# Designing a nanobody against a YHS domain protein

The target is a YHS domain protein from Pseudomonadota: MARRFFISLLLFLFTGQNYAGGYFNSNARGVAIGGYDPVVYFVLKMAAQGTDAHQTDWQGVTWYFSNEKHKNMFVSDPEGFAPKFGGWCAMAMTGGQVAEVDFDNGWTVDATGLYFNINKDVRLRWLRGYNRNVRKGNESWPDTRRAIEQGSATIHRRTQMPDYYND

The starting nanobody, numbered sequentially along its chain: QVQLVESGGGLVQAGGSLRLSCAASGSIIENAPMGWYRQAPGKQRELVAAIYTIRYTEYADSVKGRFTLSRDNAKNTVYLQMNSLKPEDTAVYYCNVHNGEDYWGQGTQVTVSS

Computed backbone of the complex, before any changes:
Amino acid sequence: MARRFFISLLLFLFTGQNYAGGYFNSNARGVAIGGYDPVVYFVLKMAAQGTDAHQTDWQGVTWYFSNEKHKNMFVSDPEGFAPKFGGWCAMAMTGGQVAEVDFDNGWTVDATGLYFNINKDVRLRWLRGYNRNVRKGNESWPDTRRAIEQGSATIHRRTQMPDYYND
Amino acid sequence: QVQLVESGGGLVQAGGSLRLSCAASGSIIENAPMGWYRQAPGKQRELVAAIYTIRYTEYADSVKGRFTLSRDNAKNTVYLQMNSLKPEDTAVYYCNVHNGEDYWGQGTQVTVSS
Repeated sequence: MARRFFISLLLFLFTGQNYAGGYFNSNARGVAIGGYDPVVYFVLKMAAQGTDAHQTDWQGVTWYFSNEKHKNMFVSDPEGFAPKFGGWCAMAMTGGQVAEVDFDNGWTVDATGLYFNINKDVRLRWLRGYNRNVRKGNESWPDTRRAIEQGSATIHRRTQMPDYYND
Repeated sequence: QVQLVESGGGLVQAGGSLRLSCAASGSIIENAPMGWYRQAPGKQRELVAAIYTIRYTEYADSVKGRFTLSRDNAKNTVYLQMNSLKPEDTAVYYCNVHNGEDYWGQGTQVTVSS
């Protein structure tokens, strides 16, 4: 009797659990934004990978940092340093769509937040209409966030997005 | 294109005060990050104060409690109030604005005499 329950419990545990990343752009292990340091964009104006040696959990996902100072800065203002729109593409968010991003070349910061776009060209297009695009993204975000959390959002992959984000 | 206008540097006696200002104009992102850096002869440029988020301003340890960074968003201008100045504060002070790219001012000299 006890052996049967033990075997059933073990099988259930091995088959049932994935990380619940909520609405953040995260991998299967629940690491946000590809393990990139969210603070380094603000401080050094560059992209850099964080490490698991410097990490914290926030909003159901794990955040990596380049150093302990960046971790402590994040902990003091996680809403300010965490990427807007869950780390999903800001241009796609103007239409309530969820798309992958380029953490190296698609980032923009201001005092209101960190924004990502799917690539450099989309970022430049997004910047040309910055105020309108931020407003439209903010308008779409609550419903889109809920769709991501419920697993009903279609996530557009970078390889599926046309390079024709031009004129 | 972003244009920066810096002012407020000069010569001051130790214990005195200066107020630096940096106004950014042109095609600028609303709330573009702004801050101040300094470079003394023979030293690397170092952070003095920078606004990263609306709730987080970083100060160098050497200036905490003496310097205050503030921002006038309507004018895209940051101010650095420098009190209790020391000879070690002598440097060229550079304004930085990040507007998709980094823009730097030409720098303004601050000289603190003993």

Every structure and binding effect described here is computed, not measured.

## The CDR2 loop and the target's Asp77

What happens with valine in place of the binder's Thr53?

Prediction: The design is far less likely to bind, and the model cannot place it reliably on the target. Threonine lies against the target's Phe42, Gly80 and Phe81 and hydrogen-bonds to Asp77. Valine has nearly the same shape, with a methyl where the hydroxyl was, which suggests that the hydroxyl matters. The starting nanobody remains the working design.

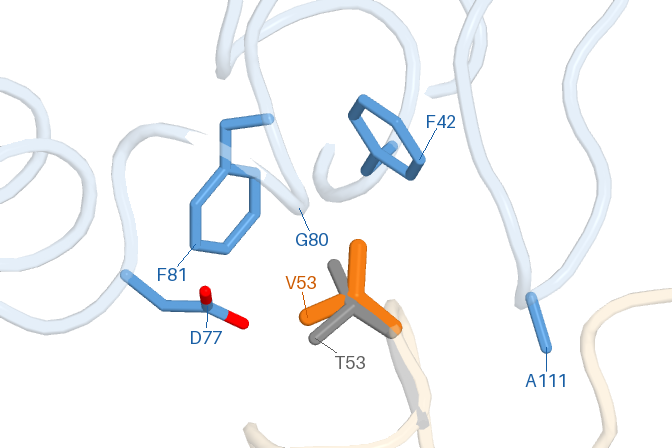
Valine (orange) in place of Thr53 (gray), with target residues including Phe42, Asp77 and Phe81 in blue. Dashes in these pictures mark polar contacts in a single prediction; the text goes by what most predictions agree on, which may be fewer bonds.

What about histidine in place of Arg55, in the same loop?

Prediction: By the model, binding is about as likely as before. Histidine still touches the target's Asp77 but gives up arginine's salt bridge, while the binder's Glu30 gains a backbone hydrogen bond to the target's Tyr130. Either the bridge is worth little or the new bond offsets it. Arg55 stays.

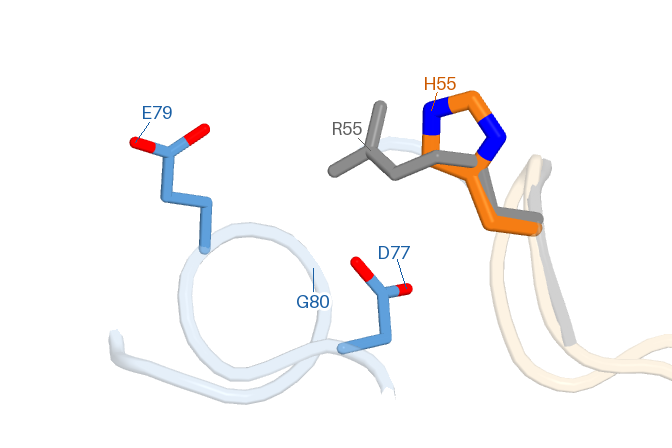
Histidine in place of Arg55, with the target's Asp77, Glu79 and Gly80.

## The CDR3 loop and the target's Lys45

How does the binder fare with valine in place of His98?

Prediction: It is more likely to bind, by the model, and this becomes the working design. Histidine rests against the target's Lys45 and Trp107; valine keeps Lys45 and trades Trp107 for Val109.

The whole nanobody also shifts. Its Tyr37 and Asn96 gain hydrogen bonds to Lys45, and its Ala32 meets the target's Ala111. Meanwhile its Asn31 leaves the target's Ala111 and Thr112, and its Thr53 leaves Phe42. The smaller, nonpolar side chain may allow better seating, though no single contact can take the credit.

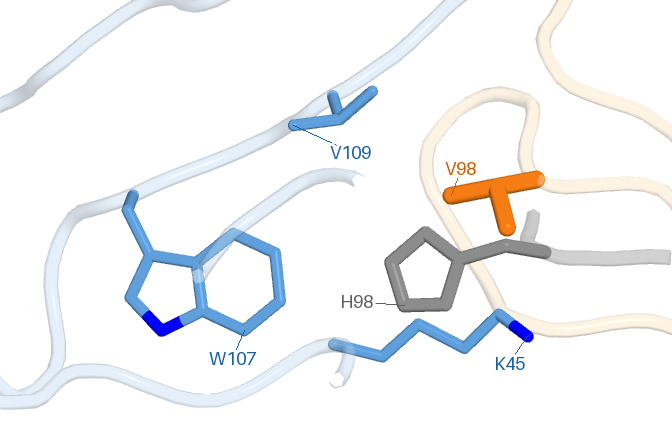
Valine in place of His98, with the target's Lys45, Trp107 and Val109.

Does glutamate in place of the binder's Asp102 make a difference?

Prediction: The model finds this design more likely to bind, so Glu102 joins Val98 in the working design. Both acids lie against the target's Lys45. Elsewhere, the binder's Thr53 regains the target's Phe42, and its Asn96 loses the bond to Lys45. Glutamate's extra methylene may position the negative charge better near the lysine, but the contacts do not establish this.

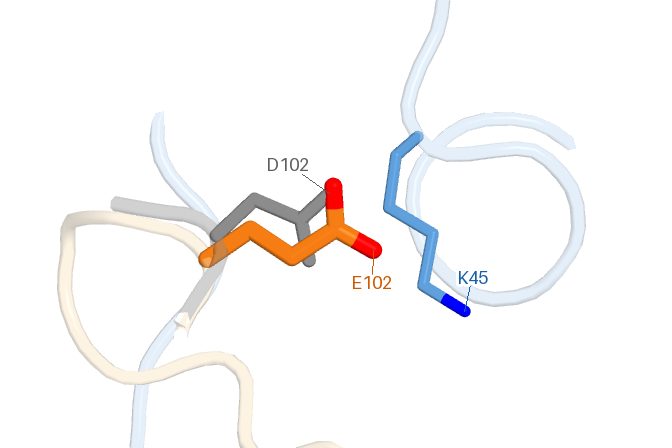
Glutamate in place of Asp102, with the target's Lys45.

And leucine in place of that Glu102?

Prediction: Binding becomes far less likely, by the model. Leucine hardly reaches the target's Lys45, and the binder's Tyr37 loses its hydrogen bond to that residue. Since both acids hold the contact, a negative charge here plausibly helps engage the lysine. Glu102 is kept.

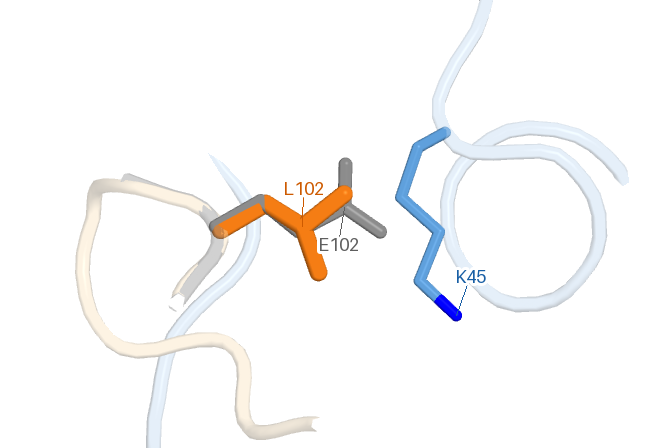
Leucine in place of Glu102, with the target's Lys45.

## CDR2 against the target's helices

What follows from tyrosine in place of the binder's Glu58?

Prediction: This design is less likely to bind, by the model. Glutamate forms a salt bridge with the target's Lys69, whereas tyrosine simply leans against it. A neutral ring seems a poor exchange for the charge pair, and Glu58 stays.

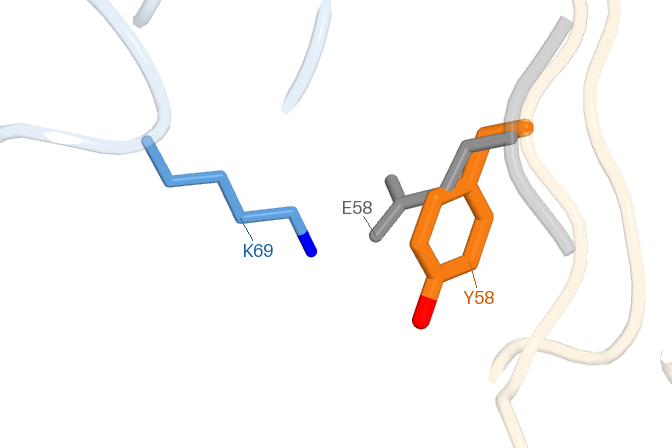
Tyrosine in place of Glu58, with the target's Lys69.

Suppose the binder has tryptophan in place of Tyr52: what then?

Prediction: The modelled likelihood of binding hardly moves. Either ring covers the target's hydrophobic patch of Phe42, Val43, Met73 and Phe81, so the larger one finds no new partner. The binder's Asn96 regains its bond to the target's Lys45, while its Thr53 slips off Phe42. The working design keeps tyrosine.

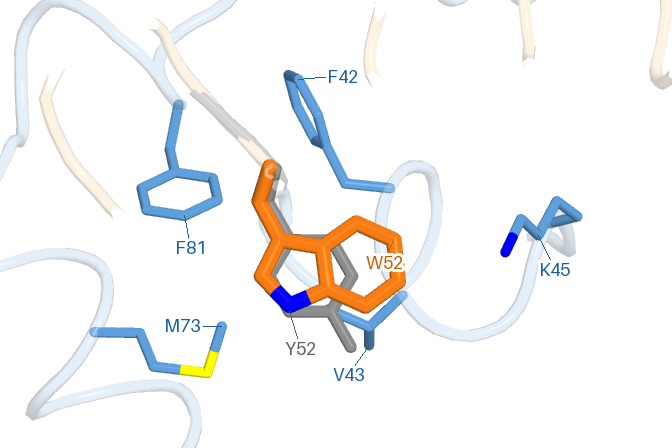
Tryptophan in place of Tyr52, with target residues including Phe42, Val43, Met73 and Phe81.

## The target's strand around Val109

What does proline in place of Gly100, in CDR3, do?

Prediction: It leaves the nanobody less likely to bind, by the model. Glycine's backbone hydrogen-bonds to the target's Val109 backbone and to Arg123. Proline makes neither bond and instead touches the target's Thr108 and Leu127. The binder's Val98 also loses Val109, although its Asn96 gains a bond to Lys45. Proline lacks an amide hydrogen and restricts the backbone, which probably spoils the pairing with the strand. Gly100 remains.

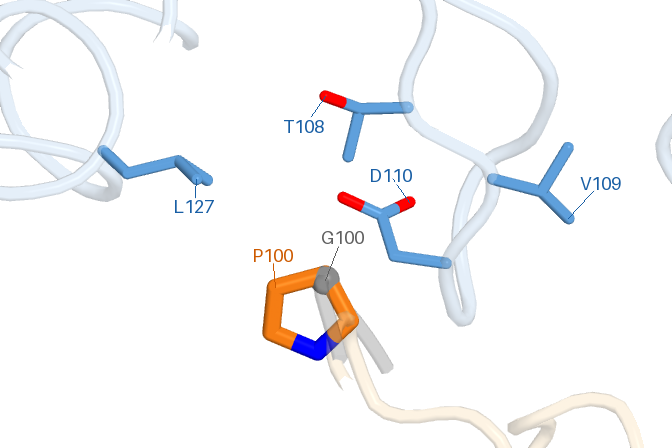
Proline in place of Gly100, with the target's Thr108, Val109, Asp110 and Leu127.

How about isoleucine in place of Pro33, in CDR1?

Prediction: By the model, the design is more likely to bind, and Ile33 is carried forward. In the working design, proline touches only the target's Asp110; isoleucine also reaches Phe42, Val109 and Ala111. The binder's Asn31 and Ile54 gain backbone-to-backbone hydrogen bonds with Ala111, and Asn31 meets the target's Thr112 again. In exchange, the binder's Ala32 leaves Ala111 and its Tyr37 loses the bond to Lys45. The branched side chain appears to fill a largely nonpolar space while letting the nearby backbones pair.

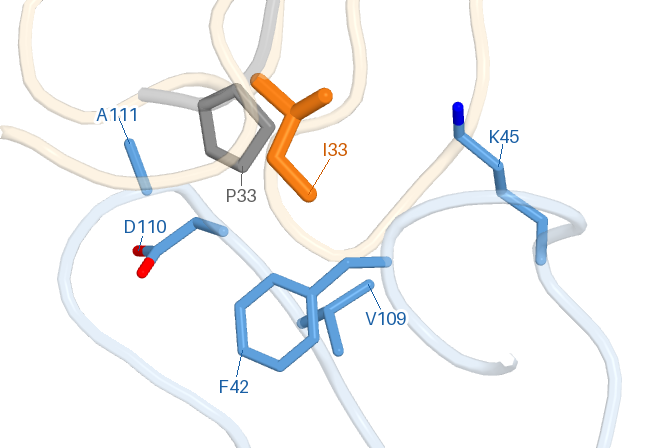
Isoleucine in place of Pro33, with target residues including Phe42, Val109, Asp110 and Ala111.

## Polar contacts of CDR1 and CDR2

What comes of aspartate in place of the binder's Glu58?

Prediction: The model rates binding about equally likely. The shorter acid keeps the salt bridge to the target's Lys69, and the binder's Tyr37 regains its bond to Lys45. Set beside the tyrosine design, this suggests that charge matters more than length here. The working design retains Glu58.

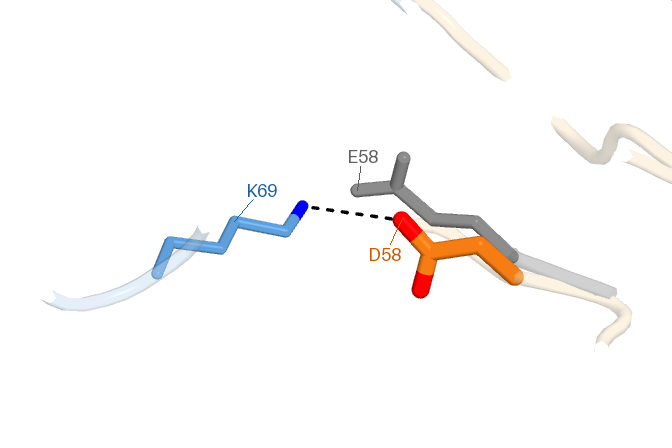
Aspartate in place of Glu58, with the target's Lys69.

Where does glutamine in place of the binder's Thr53 lead?

Prediction: To a design far less likely to bind, by the model. No dependable bound arrangement emerges, so glutamine's contacts cannot be read. Threonine bonds to the target's Asp77 while fitting against Phe42, Gly80 and Phe81. Glutamine can form hydrogen bonds too, but it is longer; together with valine, it suggests a need for both small size and a polar group. Thr53 stays.

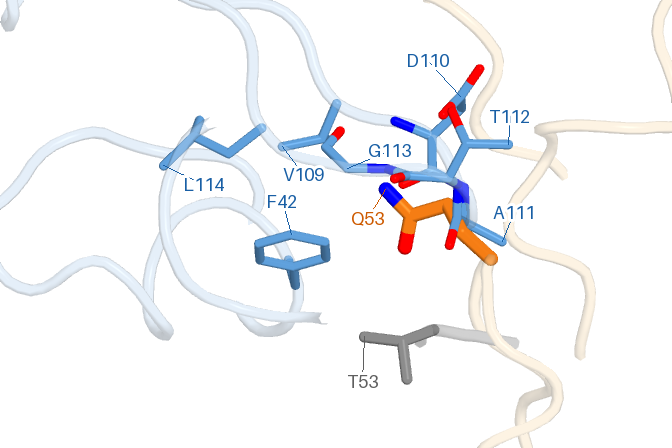
Glutamine in place of Thr53, laid onto the earlier design's pose, with target residues including Phe42, Asp110 and Ala111.

What is the effect of glycine in place of the binder's Asn31?

Prediction: The two designs are about equally likely to bind, by the model. The hydrogen bond to the target's Ala111 survives, since it runs between backbones. Contact with the target's Thr112 goes, and the binder's Tyr37 bonds to Lys45 again. The asparagine side chain seems to add little, but the working design is unchanged.

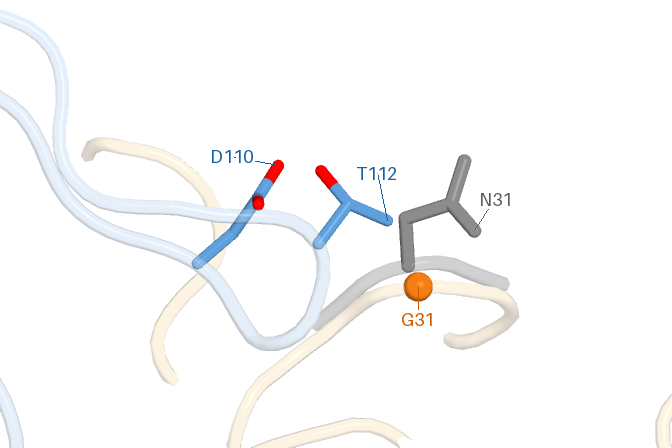
Glycine in place of Asn31, with the target's Asp110 and Thr112.

How does histidine in place of Arg55 behave in the present working design?

Prediction: Once again, the model sees no real change in the likelihood of binding. This time histidine loses the salt bridge and only grazes the target's Asp77, while the binder's Tyr37 recovers its bond to Lys45. Similar outcomes in two backgrounds suggest that this bridge is dispensable. The substitution is not adopted.

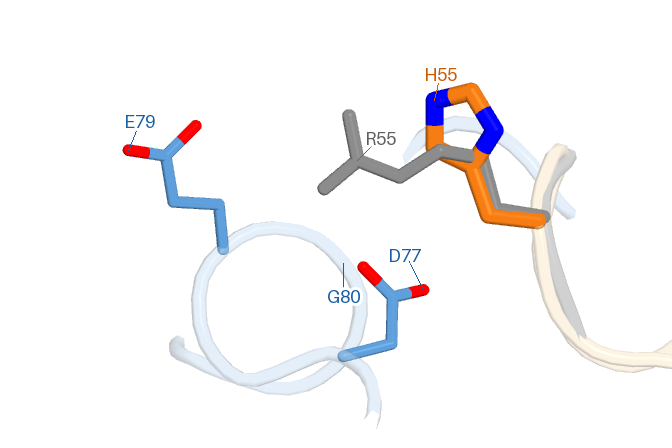
Histidine in place of Arg55, shown with the target's Asp77, Glu79 and Gly80.

## Around the target's Phe81 and Phe42

What if the binder carries arginine in place of Tyr56?

Prediction: It is far less likely to bind, by the model. This CDR2 tyrosine lies against the target's Met73, Ser76 and Phe81. Arginine keeps Phe81 and hydrogen-bonds to Ser76 but loses Met73; the binder's Tyr37 also regains its bond to Lys45. The added bonds apparently cannot make up for putting a flexible, charged chain where a ring covers nonpolar surface. Tyr56 is kept.

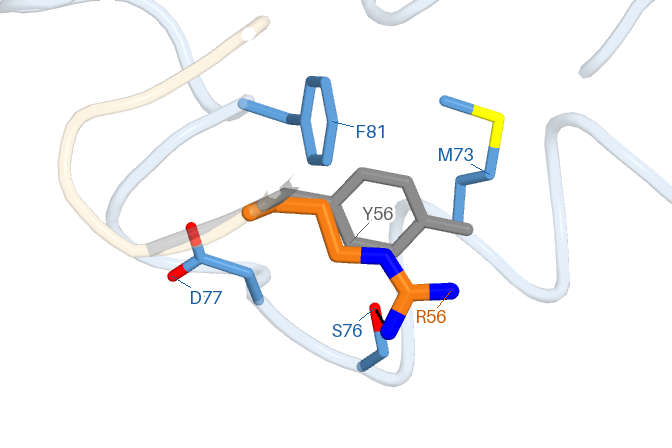
Arginine in place of Tyr56, with the target's Met73, Ser76, Asp77 and Phe81.

And phenylalanine in place of the binder's Ile33?

Prediction: The model makes binding far less likely and settles on no trustworthy complex. Isoleucine fits among the target's Phe42, Val109, Asp110 and Ala111. Phenylalanine is also hydrophobic, but its rigid ring may be too large for that space. Ile33 remains.

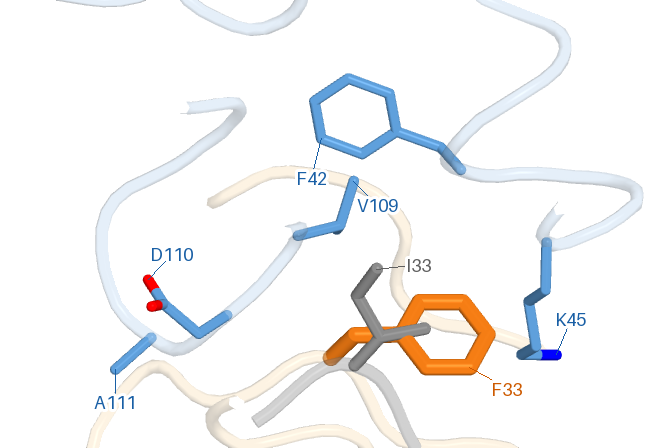
Phenylalanine in place of Ile33, with target residues including Phe42, Val109, Asp110 and Ala111.

What results from tyrosine in place of Asn96, in CDR3?

Prediction: By the model, this design is far less likely to bind. Asparagine only brushes the target's Lys45, whereas tyrosine both presses against it and hydrogen-bonds to it. These contacts do not explain the outcome. The working design keeps Asn96.

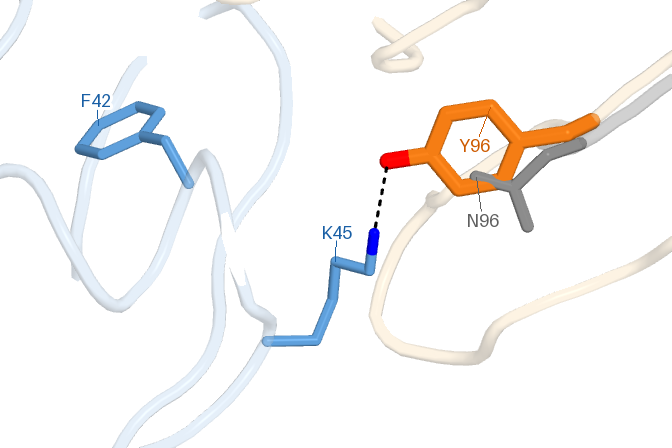
Tyrosine in place of Asn96, with the target's Phe42 and Lys45.

## The interface as a whole

The best design combines isoleucine in place of Pro33, valine in place of His98 and glutamate in place of Asp102. By the model, it is far more likely to bind than the starting nanobody, and its interface is predicted with confidence.

Its sequence: QVQLVESGGGLVQAGGSLRLSCAASGSIIENAIMGWYRQAPGKQRELVAAIYTIRYTEYADSVKGRFTLSRDNAKNTVYLQMNSLKPEDTAVYYCNVVNGEEYWGQGTQVTVSS

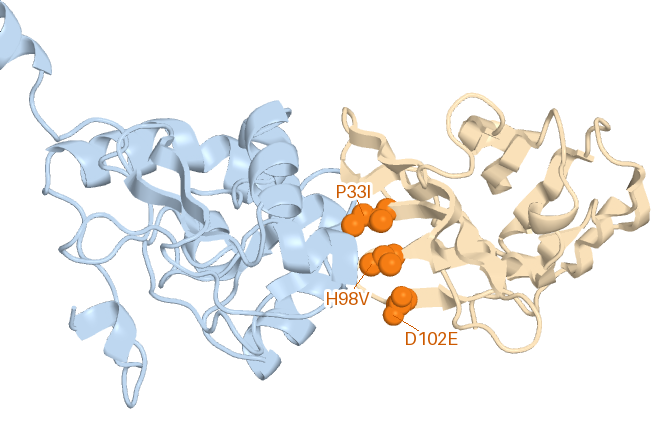
The whole final complex, with the target in pale blue, the binder in pale orange and the side chains that differ from the start as orange spheres.

What, then, does this target want from a binder? Over its hydrophobic patch of Phe42, Val43, Met73 and Phe81, the predictions favor aromatic rings: tyrosine or tryptophan at binder position 52, and tyrosine at 56. Between them they favor Thr53, compact and able to bond to the target's Asp77.

Along the target's stretch from Val109 to Ala111, they favor a medium-sized hydrophobic side chain, isoleucine, at binder position 33. Binder positions 31, 54 and 100 supply backbone hydrogen bonds there, with glycine preferred to proline at 100.

For the target's lysines, the predictions favor either acid at binder position 58, opposite Lys69. Near Lys45 they favor valine at 98 and glutamate at 102, although the latter is not among the final design's main contacts. The side chains of the binder's Asn31 and Arg55 appear more negotiable.

The predictions argue against removing the binder's negative charge at 58 or 102, placing large rings at 33 or 96, putting arginine at 56, or exchanging Thr53 for a nonpolar or longer residue. They also caution against judging a substitution by a new hydrogen bond alone, since several designs gain one and still come out less likely to bind.